# Nanobody mutations at a helical site on an HCP-like protein

A phenylalanine on one of the target's helices lay beneath the starting nanobody's CDR1 and CDR2 loops, on a surface mixing hydrophobic and acidic side chains. The target was an HCP-like protein from *Diversispora epigaea*, possibly a single domain of it. All structures and changes in binding were predicted, and none was measured.

Target sequence: MCYEDGIGTIKDEEKAFQWYLKSAEGGYSNAQFNLAVCYDNGIGTIKDEEKTFQWYLKSAEGGDIKGQCNLAICYDNGIGTIKDEEKAFQWYLKSAEGGILKDNTILPYVMIMGLEP

Starting nanobody (VHH) sequence: QVQLQESGGGLVQAGGSLRLSCAASGSIESIILAGWYRQAPGKQRELVAAISRYGFTGYANSVKGRFTISRDNAANTVYLQMNSLKPEDTAVYYCNVLVQVGRRDVDEYWGQGTQVTVSS

Co-folded model of the target and the binder:
Amino acid sequence: MCYEDGIGTIKDEEKAFQWYLKSAEGGYSNAQFNLAVCYDNGIGTIKDEEKTFQWYLKSAEGGDIKGQCNLAICYDNGIGTIKDEEKAFQWYLKSAEGGILKDNTILPYVMIMGLEP
Amino acid sequence: QVQLQESGGGLVQAGGSLRLSCAASGSIESIILAGWYRQAPGKQRELVAAISRYGFTGYANSVKGRFTISRDNAANTVYLQMNSLKPEDTAVYYCNVLVQVGRRDVDEYWGQGTQVTVSS
Repeated sequence: MCYEDGIGTIKDEEKAFQWYLKSAEGGYSNAQFNLAVCYDNGIGTIKDEEKTFQWYLKSAEGGDIKGQCNLAICYDNGIGTIKDEEKAFQWYLKSAEGGILKDNTILPYVMIMGLEP
Repeated sequence: QVQLQESGGGLVQAGGSLRLSCAASGSIESIILAGWYRQAPGKQRELVAAISRYGFTGYANSVKGRFTISRDNAANTVYLQMNSLKPEDTAVYYCNVLVQVGRRDVDEYWGQGTQVTVSS
């Protein structure tokens, strides 16, 4: 369609994935959140529900509010884990107590739209 | 698209009661979490109470035992019963909902806010 640089877009996703992977392994909870988003949506990698859950868990335990909300969604819907309504609520509550859930909760878009270092 | 309409705020003397209502428009059977936040002048907005679609509830320590959150799915409405009100409960109260729009997709909606003023 309007896709004259689609190859460049794919390469940007792979670069972003490798960047988030390095940062997430370094223990940064926001990078762990973004890495989980990559696995959830196949951004720079193949979709993987188990890794989605594992990296949201690490992000949430590190205090990232979006990670906590998305971990709750994983428990609520059985994404990479066995569905657990009570754990889902506990993590939803923790995310809510940590601040107002953002207008754009659960948008993988931040990684691409920002084109940020 | 969901819109939230709060009502039930107002002026009440300390020790009194108010019931806040938050009516949702549109299809809301998939409200995952509904809650009430409040913001007093010069303070950060804080969570007051939350209720899940499965009936789990949670409360801020400052309101536990005095406030009760409930929901009526047939009426698409969330309630906050506020008893034994204190001047410290004076704030603008906001309804907030998380709505599931797909297996992994959640949208968040806010009400416009309703003033609660507790006079001593």

Residues were numbered sequentially along each chain, without an antibody numbering scheme. Each variant was built on and compared with the current lead, initially the starting nanobody.

## 1. Nanobody positions 53, 98, 100 and 103

With glycine in place of Arg53, phenylalanine in place of Leu98, lysine in place of Gln100 and methionine in place of Arg103, the variant scored far below the start. No reliable binding mode emerged. The original arginines had formed salt bridges to target Asp76 and Glu49, the leucine had packed against target Tyr92, and the glutamine had hydrogen-bonded to target Asn77. No single mutation could be blamed.

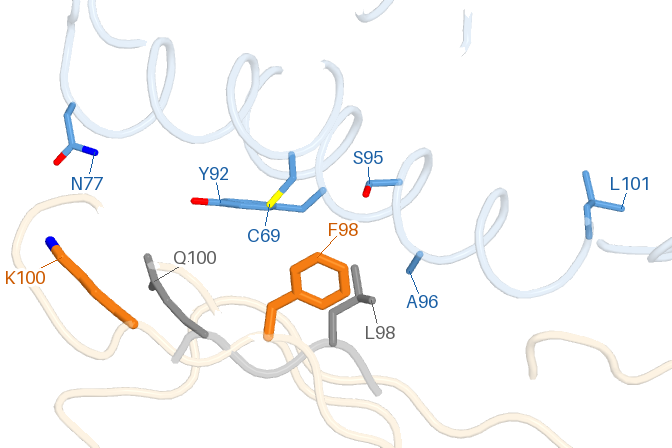
Phenylalanine in place of Leu98 and lysine in place of Gln100 near target Asn77 and Tyr92, with old side chains gray, new ones orange and target residues blue. These views use one predicted model apiece and draw its polar contacts as dashes; the description keeps to bonds found in a majority of the models.

## 2. Nanobody positions 53 and 108

Serine in place of Arg53 (CDR2), with lysine in place of Glu108 (CDR3), underperformed in silico. The salt bridge to target Asp76 disappeared, and the lysine, like the glutamate, only grazed the target. The nanobody also shifted, gaining framework packing but losing its hydrogen bond to target Asn77. The lost polar contacts may have outweighed the gains.

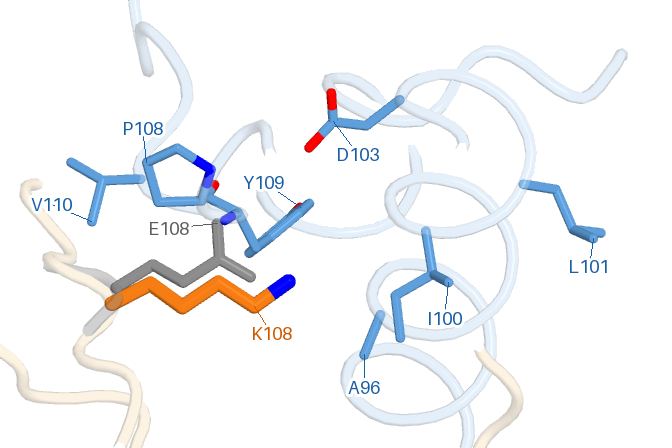
Lysine in place of Glu108 near target Ala96, Ile100 and Leu101.

## 3. Nanobody positions 56 and 58

Tyrosine in place of Phe56 and leucine in place of Gly58, both in CDR2, scored level with the start. The tyrosine kept the ring's packing on target Glu85, Glu86 and Phe89, and the leucine also settled against Phe89. A shift brought new packing on target Leu93 and Ile100 but broke polar contacts with Asn77 and Glu49, possibly an even trade.

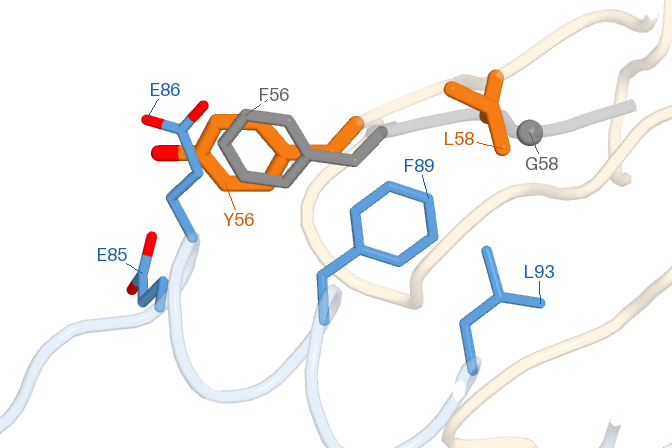
Tyrosine in place of Phe56 and leucine in place of Gly58 beside target Glu85, Glu86, Phe89 and Leu93.

## 4. Nanobody position 56

Tyrosine in place of Phe56 alone left predicted binding essentially unchanged. Both rings lay against target Glu85, Glu86 and Phe89, and the added hydroxyl found no steady hydrogen bond.

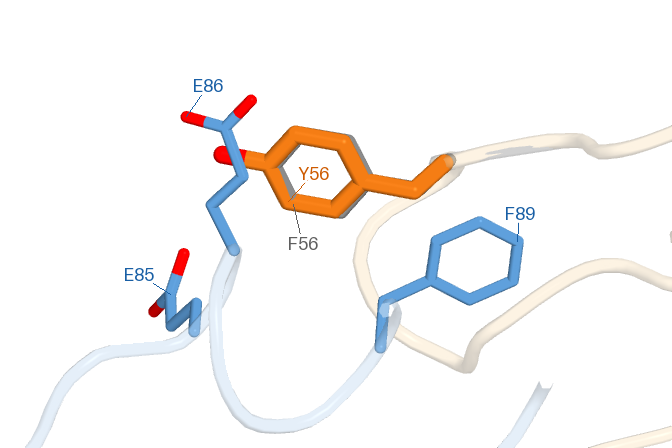
Tyrosine in place of Phe56 beside target Glu85, Glu86 and Phe89.

## 5. Nanobody position 58

Glutamate in place of Gly58 improved the modelled interface and became the current lead. Glycine had scarcely reached target Phe89 and Leu93, whereas glutamate packed on both, presumably through its methylene groups. The nanobody shifted so that its Leu33 and Leu47 met target Leu93 and its framework Tyr37 met target Ile100. Contacts with target Ala96 (from Leu47) and Asn77 were lost. Fuller cover of the hydrophobic patch may explain the gain, although the earlier leucine variant had shifted similarly without benefit.

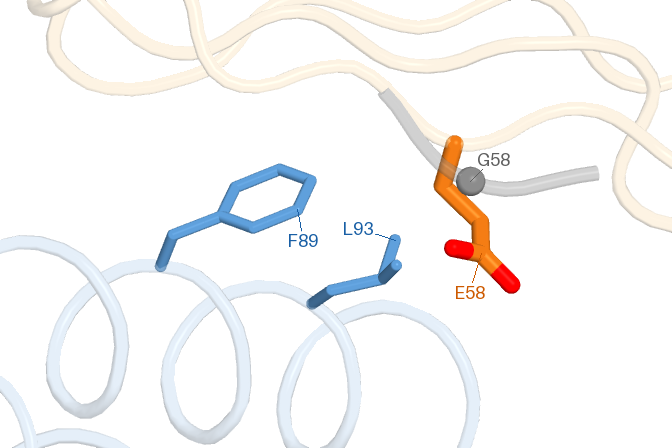
Glutamate in place of Gly58 beside target Phe89 and Leu93.

## 6. Nanobody positions 54 and 104

Histidine in place of Tyr54 (CDR2) and methionine in place of Arg104 (CDR3) outperformed the current lead in silico, and both were carried forward. Histidine preserved the hydrogen bond to target Asp76 and the packing on Glu85. The arginine had paired with target Asp40 and leaned on Ile79; the flexible, nonpolar methionine instead packed on target Tyr56, Asn70 and Ile73. Nanobody Arg103 took over the salt bridge to Asp40. Adding packing while keeping that charge paired was a plausible benefit, but neither mutation was tested alone.

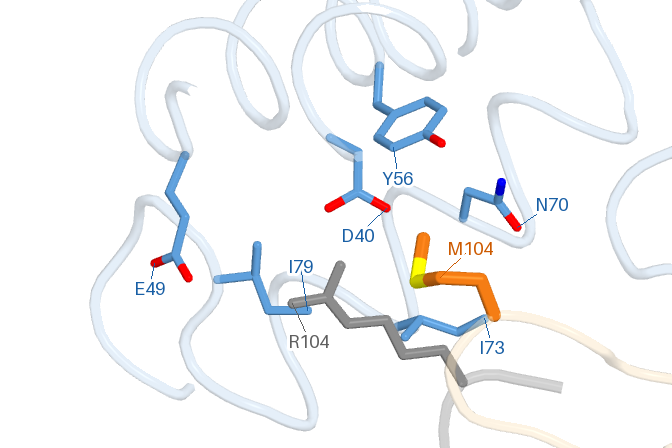
Methionine in place of Arg104 among target Asp40, Tyr56, Asn70, Ile73 and Ile79.

## 7. Nanobody positions 103, 105, 106 and 108

The modelled interface deteriorated sharply with histidine in place of Arg103, methionine in place of Asp105, lysine in place of Val106 and methionine in place of Glu108. The salt bridge to target Asp40 vanished, and position 105 still made no lasting contact. The lysine put a charge against hydrophobic target Ile73 and Met111 and lost the valine's contact with Cys69. Nanobody Met108 gained packing on target Ala96 and Tyr109, but the pose moved and nanobody Met104 left target Tyr56 and Asn70. Together, these CDR3 mutations appeared to disrupt the loop's fit.

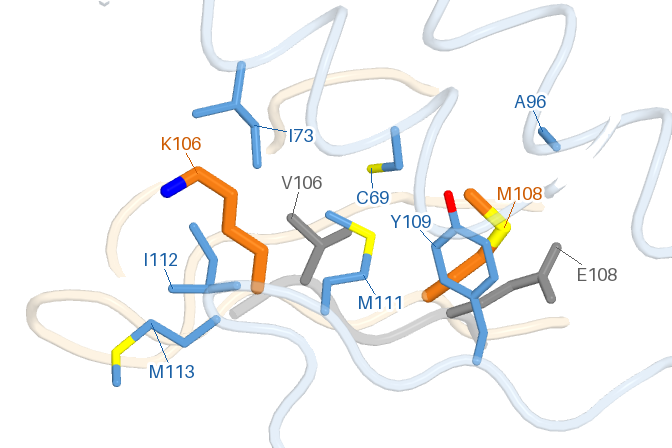
Lysine in place of Val106 and methionine in place of Glu108 near target Cys69, Ile73, Ala96, Tyr109 and Met111.

## 8. Nanobody position 54

Serine in place of His54 was expected to give a weaker binder. It still packed on target Glu85 and formed a hydrogen bond there, but the bond to Asp76 was gone. Tyrosine and histidine had both reached that aspartate, suggesting that serine was too short.

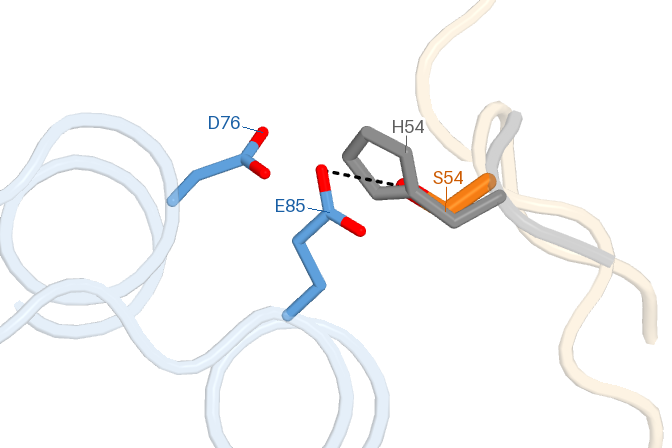
Serine in place of His54 beside target Asp76 and Glu85.

## 9. Nanobody position 56

On the current lead, tyrosine in place of Phe56 was neutral in silico. Its packing on target Glu85, Glu86 and Phe89 matched that of phenylalanine.

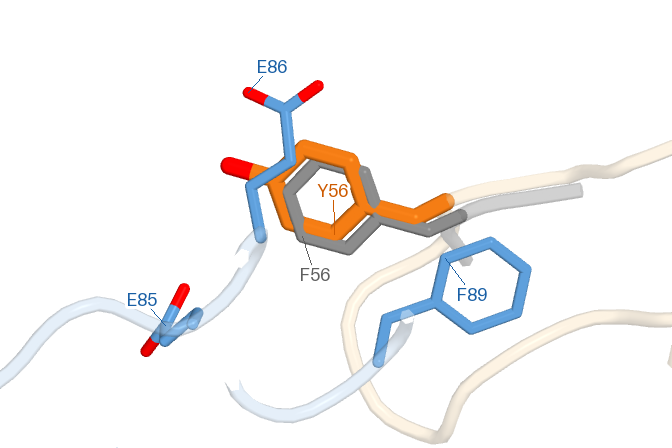
Tyrosine in place of Phe56 with target Glu85, Glu86 and Phe89.

## 10. Nanobody position 106

Isoleucine in place of Val106 scored on a par with the current lead. The larger side chain kept target Cys69 and Ile73 and also reached Tyr92. This hydrophobic spot seemed to accept the extra carbon without rewarding it.

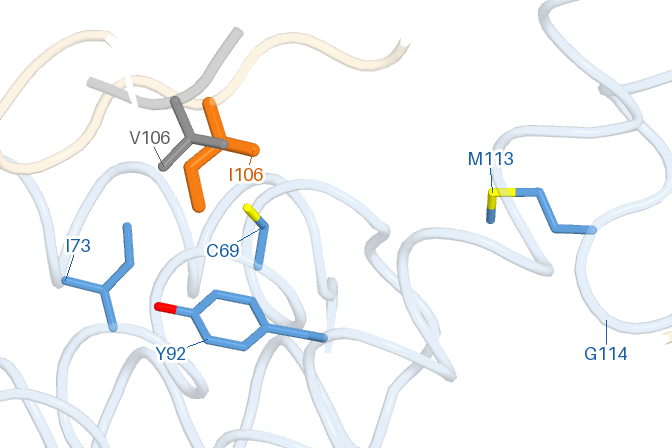
Isoleucine in place of Val106 among target Cys69, Ile73 and Tyr92.

## 11. Nanobody position 32

Asparagine in place of Ile32 (CDR1) made no clear difference to predicted binding. It retained the packing on target Tyr92 and added a hydrogen bond to it, while nanobody His54 gained one to target Glu85. The cost of stripping water from polar groups may have offset these bonds.

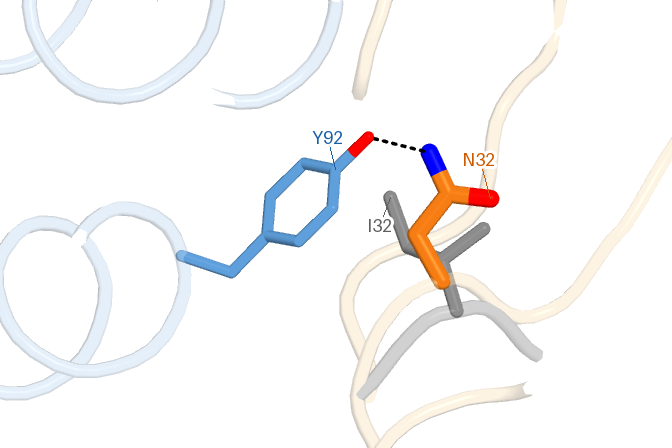
Asparagine in place of Ile32 beside target Tyr92.

## 12. Nanobody positions 52, 53, 106 and 108

A variant carrying leucine in place of Ser52, leucine in place of Arg53, aspartate in place of Val106 and phenylalanine in place of Glu108 scored far below the current lead. It could not be placed on the target with confidence. Crowding at target Phe89, loss of the Asp76 salt bridge and a charge against Cys69 and Ile73 were all possible causes.

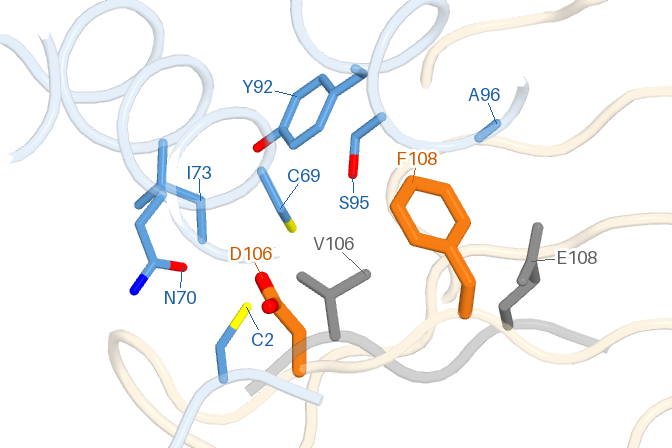
Aspartate in place of Val106 and phenylalanine in place of Glu108 near target Cys69, Ile73, Tyr92 and Ala96.

## 13. Nanobody positions 56 and 106

Combining tyrosine in place of Phe56 with isoleucine in place of Val106 left the modelled interface about as favorable as before. Each behaved as it had alone, the tyrosine keeping the ring's contacts and the isoleucine extending to target Tyr92.

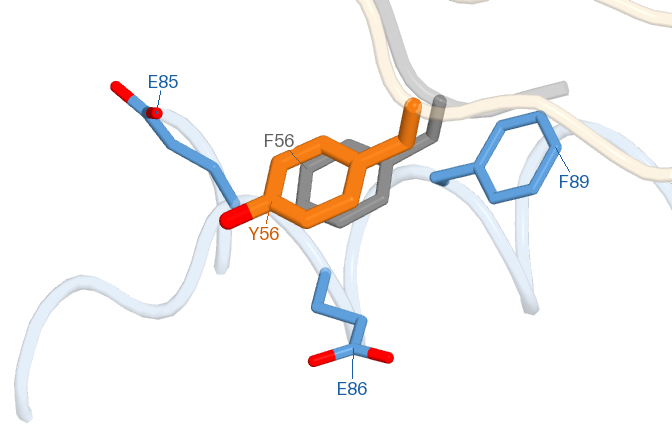
Tyrosine in place of Phe56 next to target Glu85, Glu86 and Phe89.

## 14. Nanobody positions 50, 54, 56 and 104

Tryptophan in place of Ala50, glutamate in place of His54, arginine in place of Phe56 and threonine in place of Met104 underperformed heavily in silico. No dependable pose was found, so explanations remained tentative. The glutamate would have faced acidic target Asp76 and Glu85, and the tryptophan added bulk near Phe89 and Leu93. The other mutations removed the ring lying on target Phe89 and shortened the side chain reaching target Tyr56.

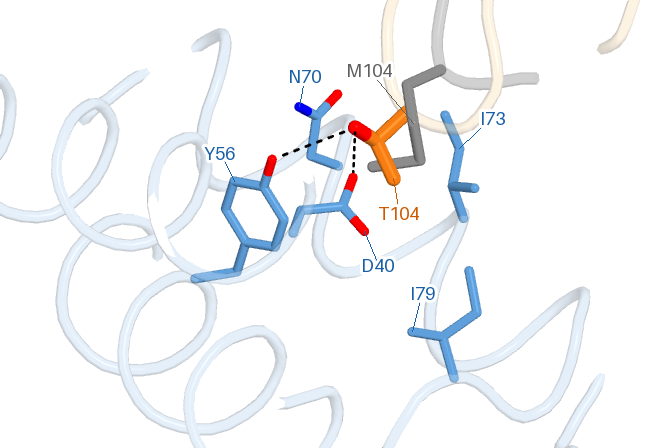
Threonine in place of Met104 near target Tyr56, Asn70 and Ile73.

## 15. Nanobody positions 32, 53, 107 and 108

Asparagine in place of Ile32, histidine in place of Arg53, glutamate in place of Asp107 and glutamine in place of Glu108 gave a predicted stronger binder, which became the current lead. The asparagine again hydrogen-bonded to target Tyr92, and nanobody His54 to target Glu85. Nanobody His53 replaced the salt bridge to target Asp76 with a hydrogen bond, while position 107 remained without steady contact. The glutamine bonded to the backbone of target Ala96, which glutamate had only brushed; an amide can donate a hydrogen bond where a carboxylate cannot. Asparagine alone had been neutral, so the gain probably required at least one other mutation.

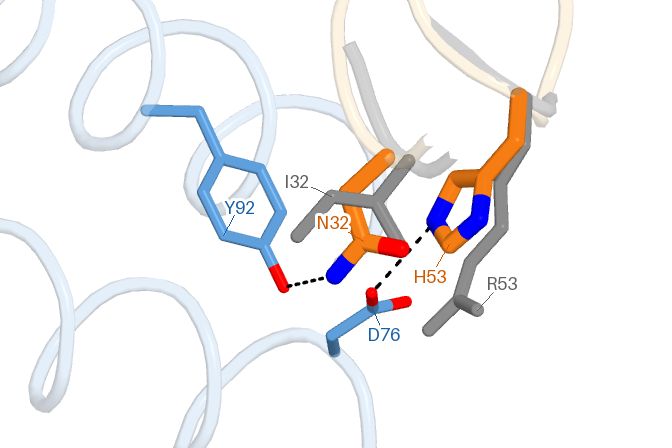
Asparagine in place of Ile32 and histidine in place of Arg53 beside target Tyr92 and Asp76.

## 16. Nanobody positions 33, 52, 57 and 103

With isoleucine in place of Leu33, aspartate in place of Ser52, alanine in place of Thr57 and isoleucine in place of Arg103, the modelled interface deteriorated. The first three kept their contacts around target Phe89, though the aspartate added negative charge near Glu85. The salt bridge to target Asp40 was lost, as were nanobody His54's bond to target Glu85 and nanobody Leu98's packing on target Tyr92. Any of these could have contributed.

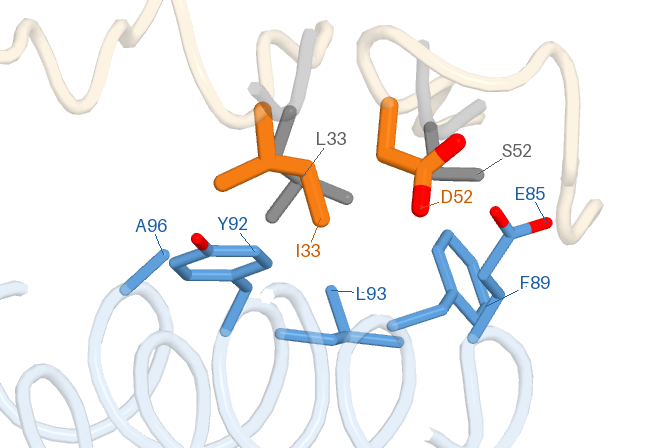
Isoleucine in place of Leu33 and aspartate in place of Ser52 near target Glu85, Phe89, Tyr92 and Leu93.

## 17. Nanobody positions 53, 56, 101 and 106

Tyrosine in place of His53, tyrosine in place of Phe56, glutamate in place of Val101 and isoleucine in place of Val106 scored about even with the current lead. Positions 56 and 106 behaved as before, and position 101 still had no steady contact. Position 53 lost its bond to target Asp76, nanobody His54 its bond to target Glu85, and nanobody Met104 its packing on target Tyr56. The contacts did not explain why these losses were tolerated.

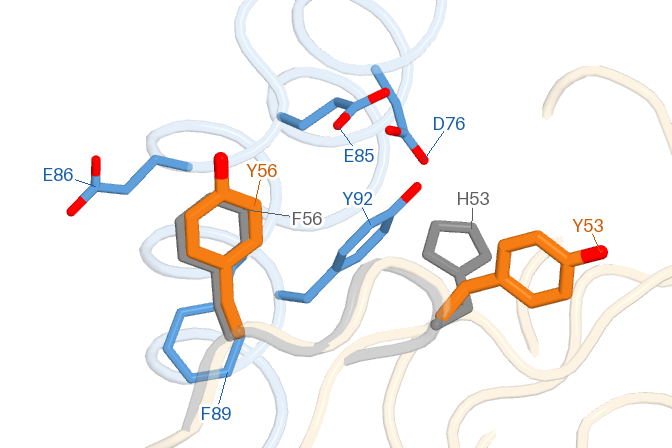
Tyrosines in place of His53 and Phe56 near target Asp76, Glu85, Glu86 and Phe89.

## 18. Nanobody position 56

Tyrosine in place of Phe56, applied to the current lead, produced no appreciable predicted change. Either ring covered target Glu85, Glu86 and Phe89.

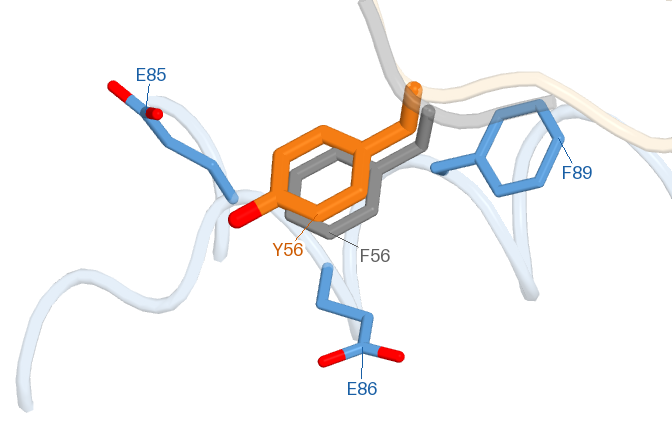
Tyrosine in place of Phe56 against target Glu85, Glu86 and Phe89.

## What the predictions favor

Variant 15 was the best overall, scoring far above the start with a confidently modelled interface. Its accumulated mutations were Asn32, His53, His54, Glu58, Met104, Glu107 and Gln108.

Final nanobody sequence: QVQLQESGGGLVQAGGSLRLSCAASGSIESINLAGWYRQAPGKQRELVAAISHHGFTEYANSVKGRFTISRDNAANTVYLQMNSLKPEDTAVYYCNVLVQVGRMDVEQYWGQGTQVTVSS

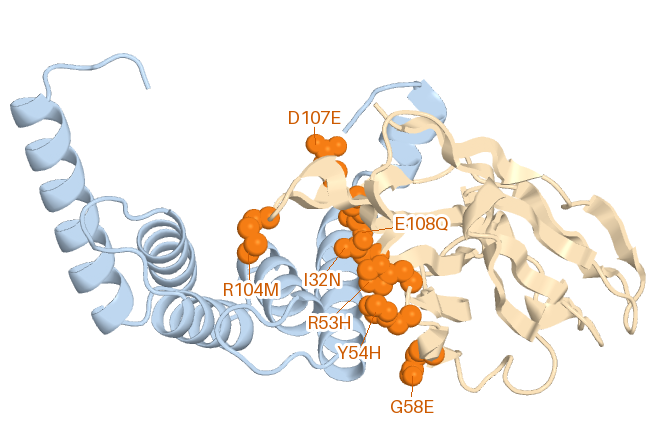
The final complex, with the target pale blue, the nanobody pale orange and side chains that differ from the start as orange spheres.

The predictions favored covering target Phe89, Tyr92 and Leu93 with nanobody Leu33, Leu47, Leu98, either phenylalanine or tyrosine at 56, and glutamate at 58, the only mutation that helped in isolation. Nanobody Tyr37, Arg45 and Trp110 extended this packing to target Ile100. In CDR3, the preferred design set Met104 against target Tyr56, Asn70 and Ile73, while valine or isoleucine at 106 suited target Cys69 and Ile73.

The target's acidic residues favored a hydrogen-bond donor at nanobody 54 long enough to reach Asp76, and probably arginine at 103 for Asp40. Nanobody His53 and Gln108 supplied further hydrogen bonds, though the one from 53 appeared dispensable.

The predictions argued against serine at nanobody 54. Less certainly, because these mutations came only in combinations, they disfavored a charge at 106, acids at 52 or 54, bulk at 50 or 52, and the removal of Arg103.